Client: Which surface does my binder cover? The target is adenosylcobinamide kinase from Priestia, possibly just one domain.

Target: MLIFLTGGVRSGKSTYAEALVERLLNKEAVYIATSKKTDAEMKERIKAHKLARKEGRVPWRTLEQQQGMSTLFPSLKETDVVLLDCATNWLANELFTPPSYNWPSNWEWIVANMVDEVKALHKKVRHLIVVSNEIFQGGYEEGVTANYMKALGRFHVEVVKRADVAGEIVGGIPRLKKGQVHL

Starting binder, a 94-residue minibinder: MSFLEEVIERLERVADRYRRRARRASGERRRRLLIQIHYLEVAIDVLRETLANEGDTRDRANDILAFLGMSPFALEEDAYEDLAREIDEIRARR

Computed backbone of the complex, before any changes:
């Protein structure tokens, strides 16, 4: 299955997604962390996953990858249940970190490639859960921000098209807009 | 009109309402309306591409409604519910 979940800061979306991974688990759970290494919330999740593995509770394996998800494919198996956390940071990294130096005129190409990588990930593994975050605490800035918003919208629409389940998590509670899944 | 052409027409009506509100708004309110208009425009563009390349598929309207109902900048709740009801009405007539 491809599952697409959104939510705001402290919505419980990552915790809900982790519970889905555990419910759908076959052999290994894979956590793809897209935030920079200075992200405290991501560090705490990685630490919790390592502890769960060490204690034999959940077989989490962590892959720290900010962009270029196709480079991970040799590390993935058809039995893996993969959590990609999060697509919002992934998009920002693809748009604003080299080699996408010319991104203002090429954002459609970058988004199309990311959609192709989601399709390939989904085909490669048993289940793929993609989490997307609320993107801005700051202001809307014309030009750069508008192009980022268009890119994010297009990426979300294309992932929803391919998803078996899509919804938002609010206060730990799922509000599914496409498909069904139960914990 | 085809199913998706009617859905596009409803989306364009919502987008036009938001554009009128944005022309009369300023500051944070205008910024939020412009973002919502961007997402409505993305939805309309995707449905037009679907008609051109794949035909009049009902599932694509469901995908668009799901998209417009999910954060980060979903439609306002009343607009979303009205749109969902209108799409269901179009579906029932067909």
């Amino acid at each position: 299955m491809l599952i697409f979940l959104t939510g705001g800061v402290r919505s419980g979306k990552s915790t809900y997604a982790e519970a889905l991974v555990e419910r759908l688990l076959n052999k290994e759970a894979v956590y793809i962390a897209t935030s920079k290494k200075t992200d405290a919330e991501m560090k705490e999740r990685i630490k919790a996953h390592k502890l769960a593995r060490k204690e034999g509770r959940v077989p989490w394996r962590t892959l720290e990858q900010q962009q270029g998800m196709s480079t991970l494919f040799p590390s993935l198996k058809e039995t893996d249940v993969v959590l990609l956390d999060c697509a919002t940071n992934w998009l920002a990294n693809e748009l604003f970190t080299p080699p996408s130096y010319n991104w203002p005129s090429n954002w459609e190409w970058i988004v199309a490639n990311m959609v192709d990588e989601v399709k390939a990930l989904h085909k490669k593994v048993r289940h793929l859960i993609v989490v997307s975050n609320e993107i801005f605490q700051g202001g809307y800035e014309e030009g750069v921000t508008a192009n980022y918003m268009k890119a994010l919208g297009r990426f979300h629409v294309e992932v929803v098209k391919r998803a078996d389940v899509a919804g938002e998590i609010v206060g730990g509670i799922p509000r599914l807009k496409k498909g069904q899944v139960h914990l | 009109m085809s199913f998706l052409e009617e859905v596009i027409e409803r989306l364009e009506r919502v987008a036009d309402r938001y554009r009128r509100r944005a022309r009369r708004a300023s500051g944070e309110r205008r910024r939020r309306l412009l973002i919502q208009i961007h997402y409505l425009e993305v939805a309309i563009d995707v449905l037009r591409e679907t008609l051109a390349n794949e035909g009049d598929t009902r599932d694509r309207a469901n995908d668009i409604l799901a998209f417009l109902g999910m954060s980060p900048f979903a439609l306002e709740e009343d607009a979303y519910e009205d749109l969902a009801r209108e799409i269901d009405e179009i579906r029932a007539r067909r």

Consultant: It covers a target helix, the neighboring strands and some loops, using its second and third helices and the loop that follows. Every structure and outcome here is computed, and none is measured.

Client: The first step pairs V46D with S71N. Binder Val46 packs against target Arg154 and Val157, and Ser71 makes a backbone hydrogen bond to target Glu168. Is affinity lost or gained?

Consultant: Predicted affinity falls sharply. Asp46 forms salt bridges with target Arg154 and Lys161 but sits near Glu158, while Asn71 loses the hydrogen bond. Either mutation could be responsible.

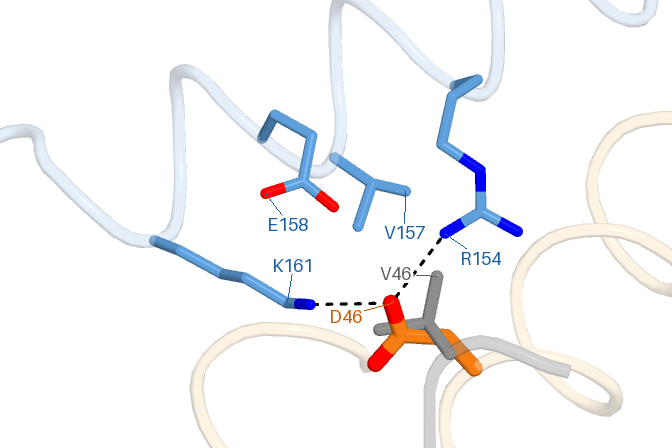
V46D beside target Arg154, Val157, Glu158 and Lys161, with the old side chain gray, the new one orange and target residues blue. Dashes in these pictures mark polar contacts in a single prediction; some don't hold up in repeat predictions, and the text doesn't count them.

Client: Ile64, in helix 3, rests on target Val157. After I64W, does binding go down?

Consultant: Yes, predicted binding goes far down, and no reliable pose emerges. Tryptophan is probably too bulky to fit against the target helix.

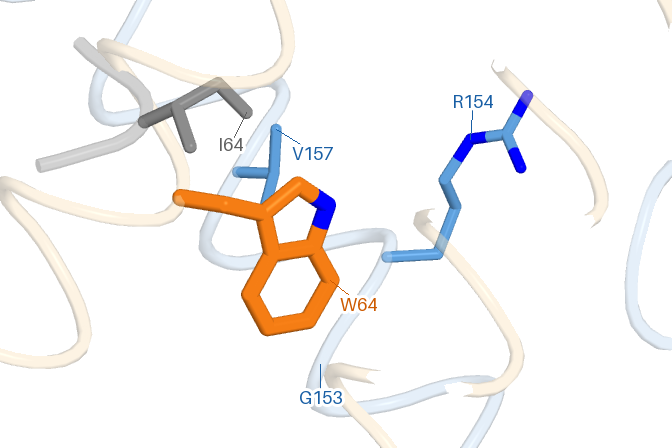
I64W with target Gly153, Arg154 and Val157.

Client: Glu49 forms a salt bridge with target Arg154, and loop residue Met70 packs against target Phe4, Thr6, Ala166, Gly167 and Lys177. How do E49D and M70V together alter the interaction?

Consultant: It is diminished in the prediction. Val70 keeps most of the packing and adds a backbone hydrogen bond to target Thr6, but Asp49 loses the salt bridge. Its shorter reach may be the cause, though the mutations aren't separated.

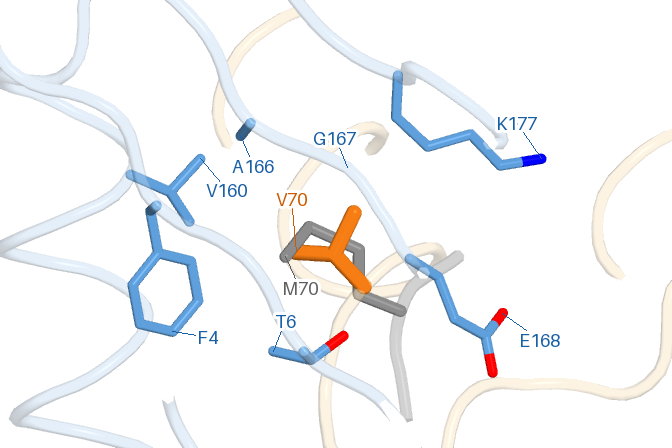
M70V with target Phe4, Thr6, Val160, Ala166, Gly167, Glu168 and Lys177.

Client: Tyr39 lies against target Met149 and Gly153, and Ala66 against target Lys177. True or false: Y39E with A66N would outperform the running best.

Consultant: False, it is predicted to underperform badly, with no dependable pose. A charge beside a nonpolar patch could be costly, as could crowding at binder position 66.

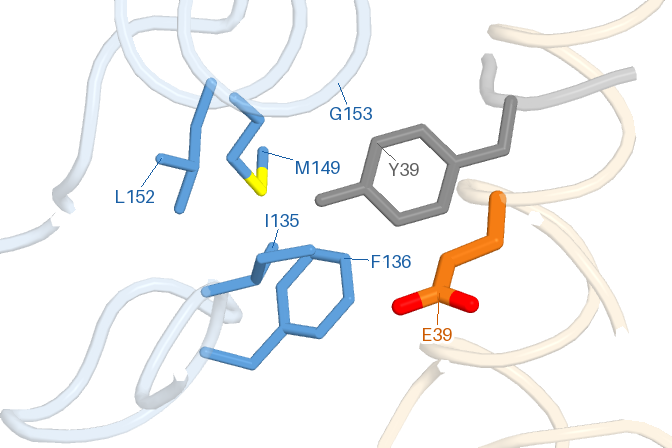
Y39E with target Ile135, Phe136, Met149, Leu152 and Gly153.

Client: Arg60, in helix 3, pairs with target Glu158 and lies against target Lys161. What's R60L likely to do to binding?

Consultant: Likely enhance it, by the prediction, so this becomes the running best. Leu60 still packs on target Lys161, and removing repulsion between two positive charges apparently outweighs losing the salt bridge. Binder Ile35 and Val42 also gain contacts with target Met149 and Arg154, respectively.

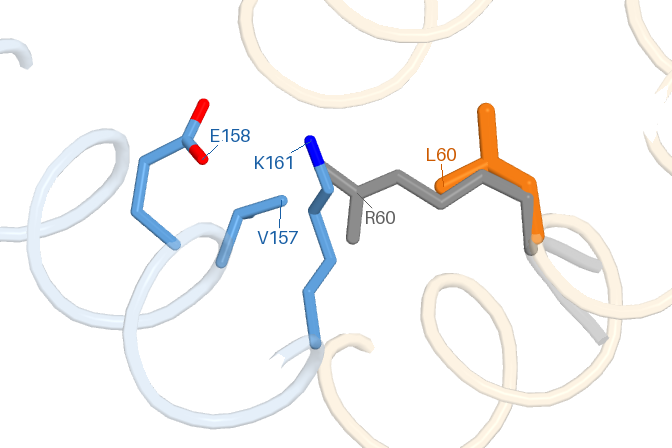
R60L with target Val157, Glu158 and Lys161.

Client: Phe67 covers target Gly153, His156 and Val157. Does F67Y lose or gain affinity against the new running best?

Consultant: It loses predicted affinity. Tyr67 touches the same residues, so the contacts don't explain it. Possibly the added hydroxyl is buried without a partner.

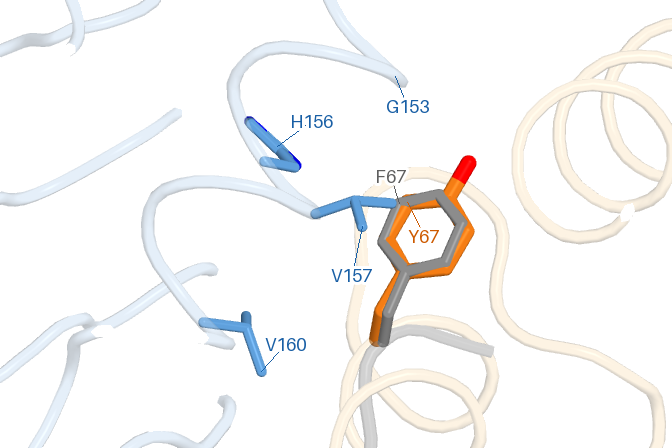
F67Y with target Gly153, His156, Val157 and Val160.

Client: Loop residue Phe73 packs on target Met149. Does binding go down with F73Q?

Consultant: Yes, modelled binding goes down. Gln73 only grazes target Phe136 and Gln137, and binder Ser71 loses its backbone hydrogen bonds to target Thr6 and Glu168. The ring may help hold the loop in place.

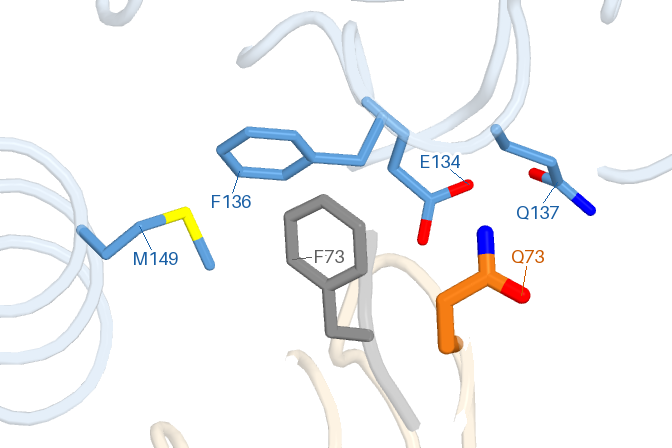
F73Q with target Glu134, Phe136, Gln137 and Met149.

Client: Tyr39 touches target Gly153, as does Phe67, which also covers target His156 and Val157. How does Y39S with F67I change the interaction?

Consultant: The computed interaction is greatly diminished, and the binder finds no convincing pose. Glycine leaves room for a flat ring against the helix, which branched isoleucine may fill poorly. Ser39 could also contribute.

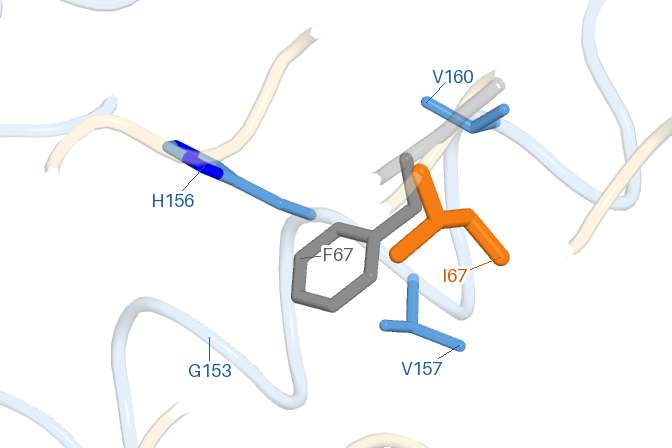
F67I with target Gly153, His156, Val157 and Val160.

Client: Ser71 makes backbone hydrogen bonds to target Thr6 and Glu168 and packs on the latter. True or false: S71A would beat the running best.

Consultant: False, the two are predicted to roughly tie, and Ser71 stays. Ala71 just brushes target Glu168, so serine's contacts seem to add little in this design.

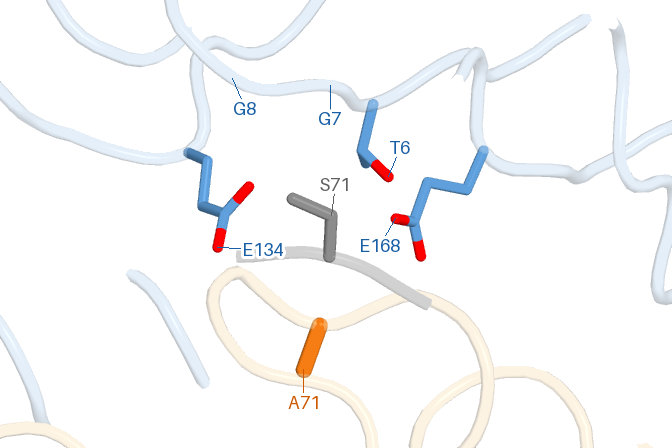
S71A with target Thr6, Gly7, Gly8, Glu134 and Glu168.

Client: Ile35 touches target Met149, while Asp63 packs on target Lys161 and forms a salt bridge with Lys178. What's I35L plus D63W likely to do?

Consultant: Likely diminish binding a great deal, according to the model. The pose shifts: Leu35 moves to target Tyr140, and Trp63 to target Phe4, His156, Val157 and Val160. The salt bridge goes, along with binder Leu60's packing. The large ring may displace the binder, though it isn't tried alone.

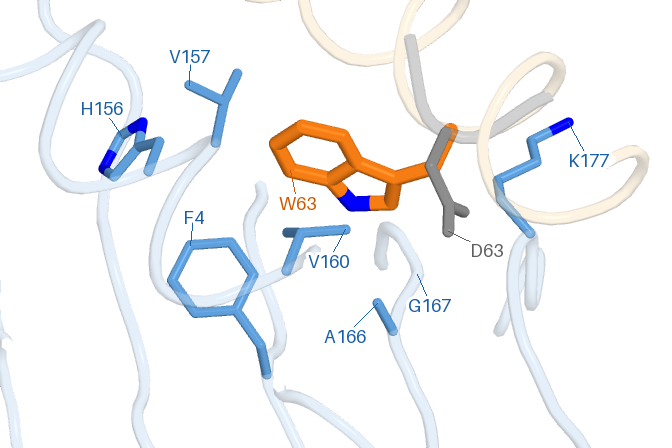
D63W with target Phe4, His156, Val157, Val160, Ala166, Gly167 and Lys177, the old binder overlaid on the new pose.

Client: His38, in helix 2, touches target Ala146, and Ser71 has its backbone bonds to target Thr6 and Glu168. Do H38Y and S71E lose or gain affinity?

Consultant: They gain predicted affinity, and both carry forward. Tyr38 spans target Ala146, Met149 and Lys150. Glu71 keeps the backbone bonds and packs on target Glu134, despite their like charges. The wider aromatic contact is a plausible reason, but the gain belongs to the pair.

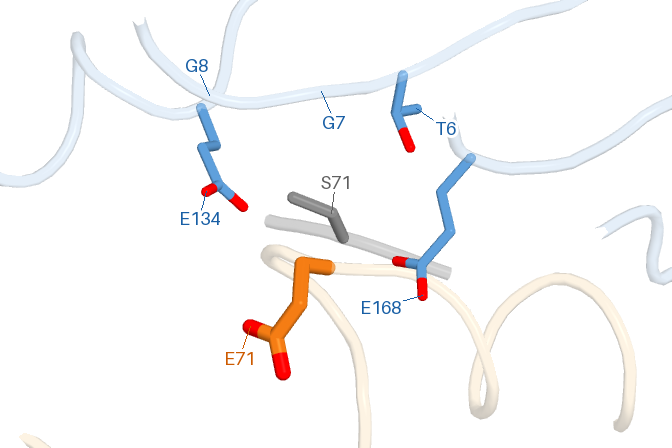
S71E with target Thr6, Gly7, Gly8, Glu134 and Glu168.

Client: Glu28 has no stable target contact, and Glu49 pairs with target Arg154. After E28Y and E49Y, does binding go down?

Consultant: Yes, it is expected to drop. Neither tyrosine settles on the target, so the likeliest cost is the lost salt bridge.

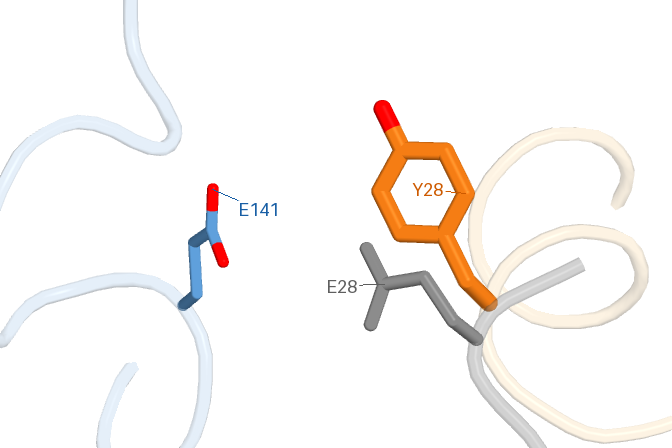
E28Y with target Glu141.

Client: Phe73 now sits on target Leu152 and His156, and Glu49 still pairs with target Arg154. How does E49D with F73M alter the interaction?

Consultant: It is severely diminished in the prediction, with no trustworthy pose. Shortening the acid and replacing the rigid ring with a flexible chain may loosen separate attachment points, but I can't apportion the loss.

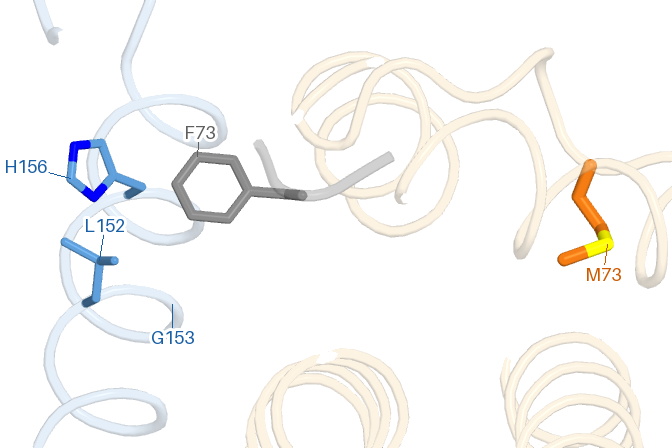
F73M with target Leu152, Gly153 and His156, the variant overlaid on the earlier design's pose.

Client: Gly69, at the end of helix 3, hardly reaches target Glu168 and Lys177. True or false: G69Y would outperform the running best.

Consultant: False, it is predicted to underperform. Tyr69 packs on target Lys177, but binder Glu71 loses its backbone bond to target Glu168. Glycine may allow a turn that positions the loop.

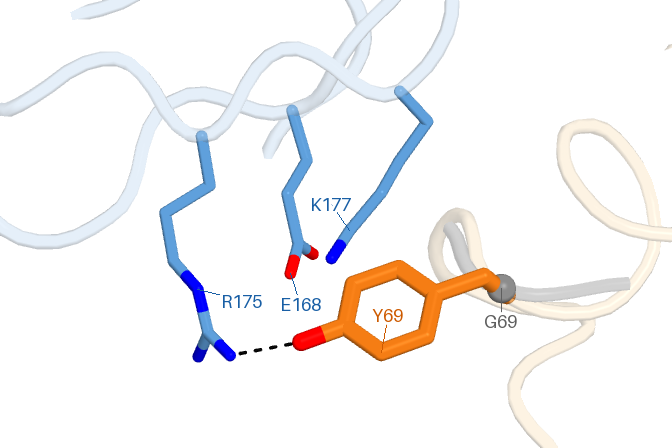
G69Y with target Glu168, Arg175 and Lys177.

Client: Tyr39 packs on target Met149 and Gly153. Glu71 has backbone bonds to target Thr6 and Glu168 and lies against Glu134. What are Y39G and E71S likely to do?

Consultant: Likely enhance modelled binding, making this the running best. Gly39 has no lasting target contact. The restored Ser71 keeps the backbone bonds and adds hydrogen bonds to target Thr6 and the Gly7 backbone, while binder Val46 and Met70 gain packing. Relieving charge repulsion may help, as may closer seating without the tyrosine. Neither mutation is isolated.

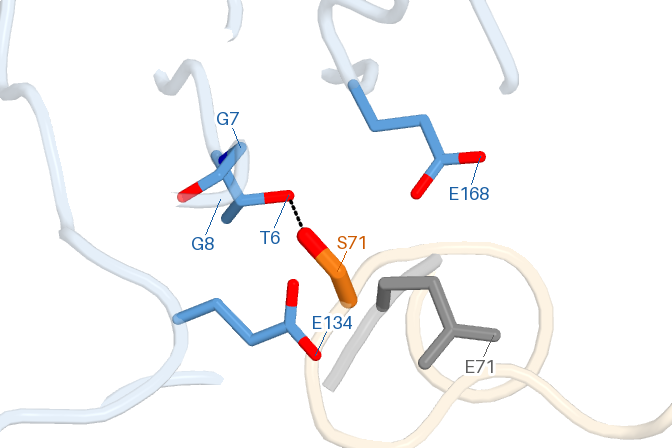
E71S with target Thr6, Gly7, Gly8, Glu134 and Glu168.

Client: Val46 rests on target Arg154 and Val157. Does V46D alone lose or gain affinity?

Consultant: It loses predicted affinity. Asp46 forms a salt bridge with target Lys161 but again approaches Glu158, and binder Val42 and Met70 lose some packing. Both aspartate variants suggest this spot suits a nonpolar side chain better.

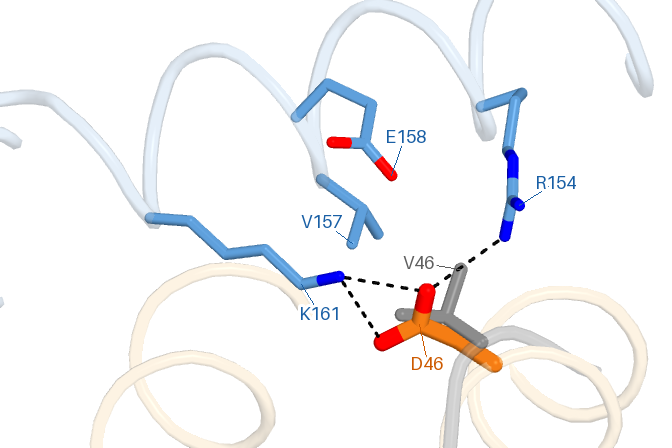
V46D with target Arg154, Val157, Glu158 and Lys161.

Client: Which design is best overall?

Consultant: The one carrying H38Y, Y39G and R60L, with Ser71 restored. It is predicted to bind far better than the start, and its interface is modelled confidently.

Final binder: MSFLEEVIERLERVADRYRRRARRASGERRRRLLIQIYGLEVAIDVLRETLANEGDTRDLANDILAFLGMSPFALEEDAYEDLAREIDEIRARR

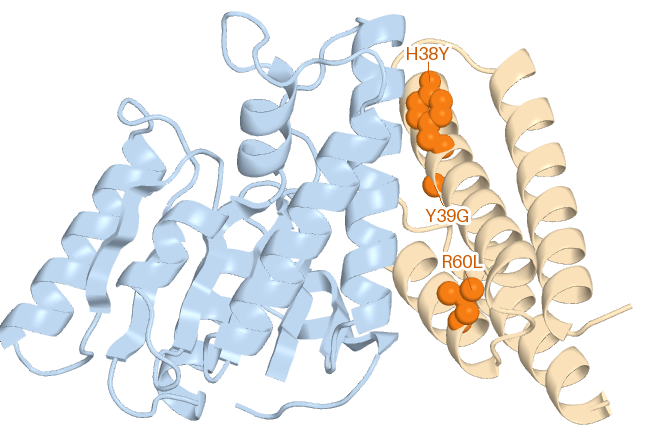
The whole final complex, with the target pale blue, the binder pale orange and side chains that differ from the start as orange spheres.

Client: What does this target want from a binder?

Consultant: The predictions favor nonpolar packing along the target helix: binder Ile35 and Tyr38 around target Met149, Val42 and Val46 around target Arg154, and Phe67 and Phe73 around target Gly153 and His156. Binder Met70 covers the strands, and Leu60 offers an uncharged surface to target Lys161.

They also favor keeping binder Glu49 and Asp63 paired with target Arg154 and Lys178, although those positions are only changed alongside others. Binder Ser71 supplies hydrogen bonds, but its position tolerates some variation, and position 39 can do without a ring.

On the binder, they disfavor bulky aromatics at 64 and 69, and probably 63, aspartate at 46, arginine at 60, and more polar replacements for Phe67 or Phe73. A new salt bridge or extra contact alone doesn't ensure better predicted binding.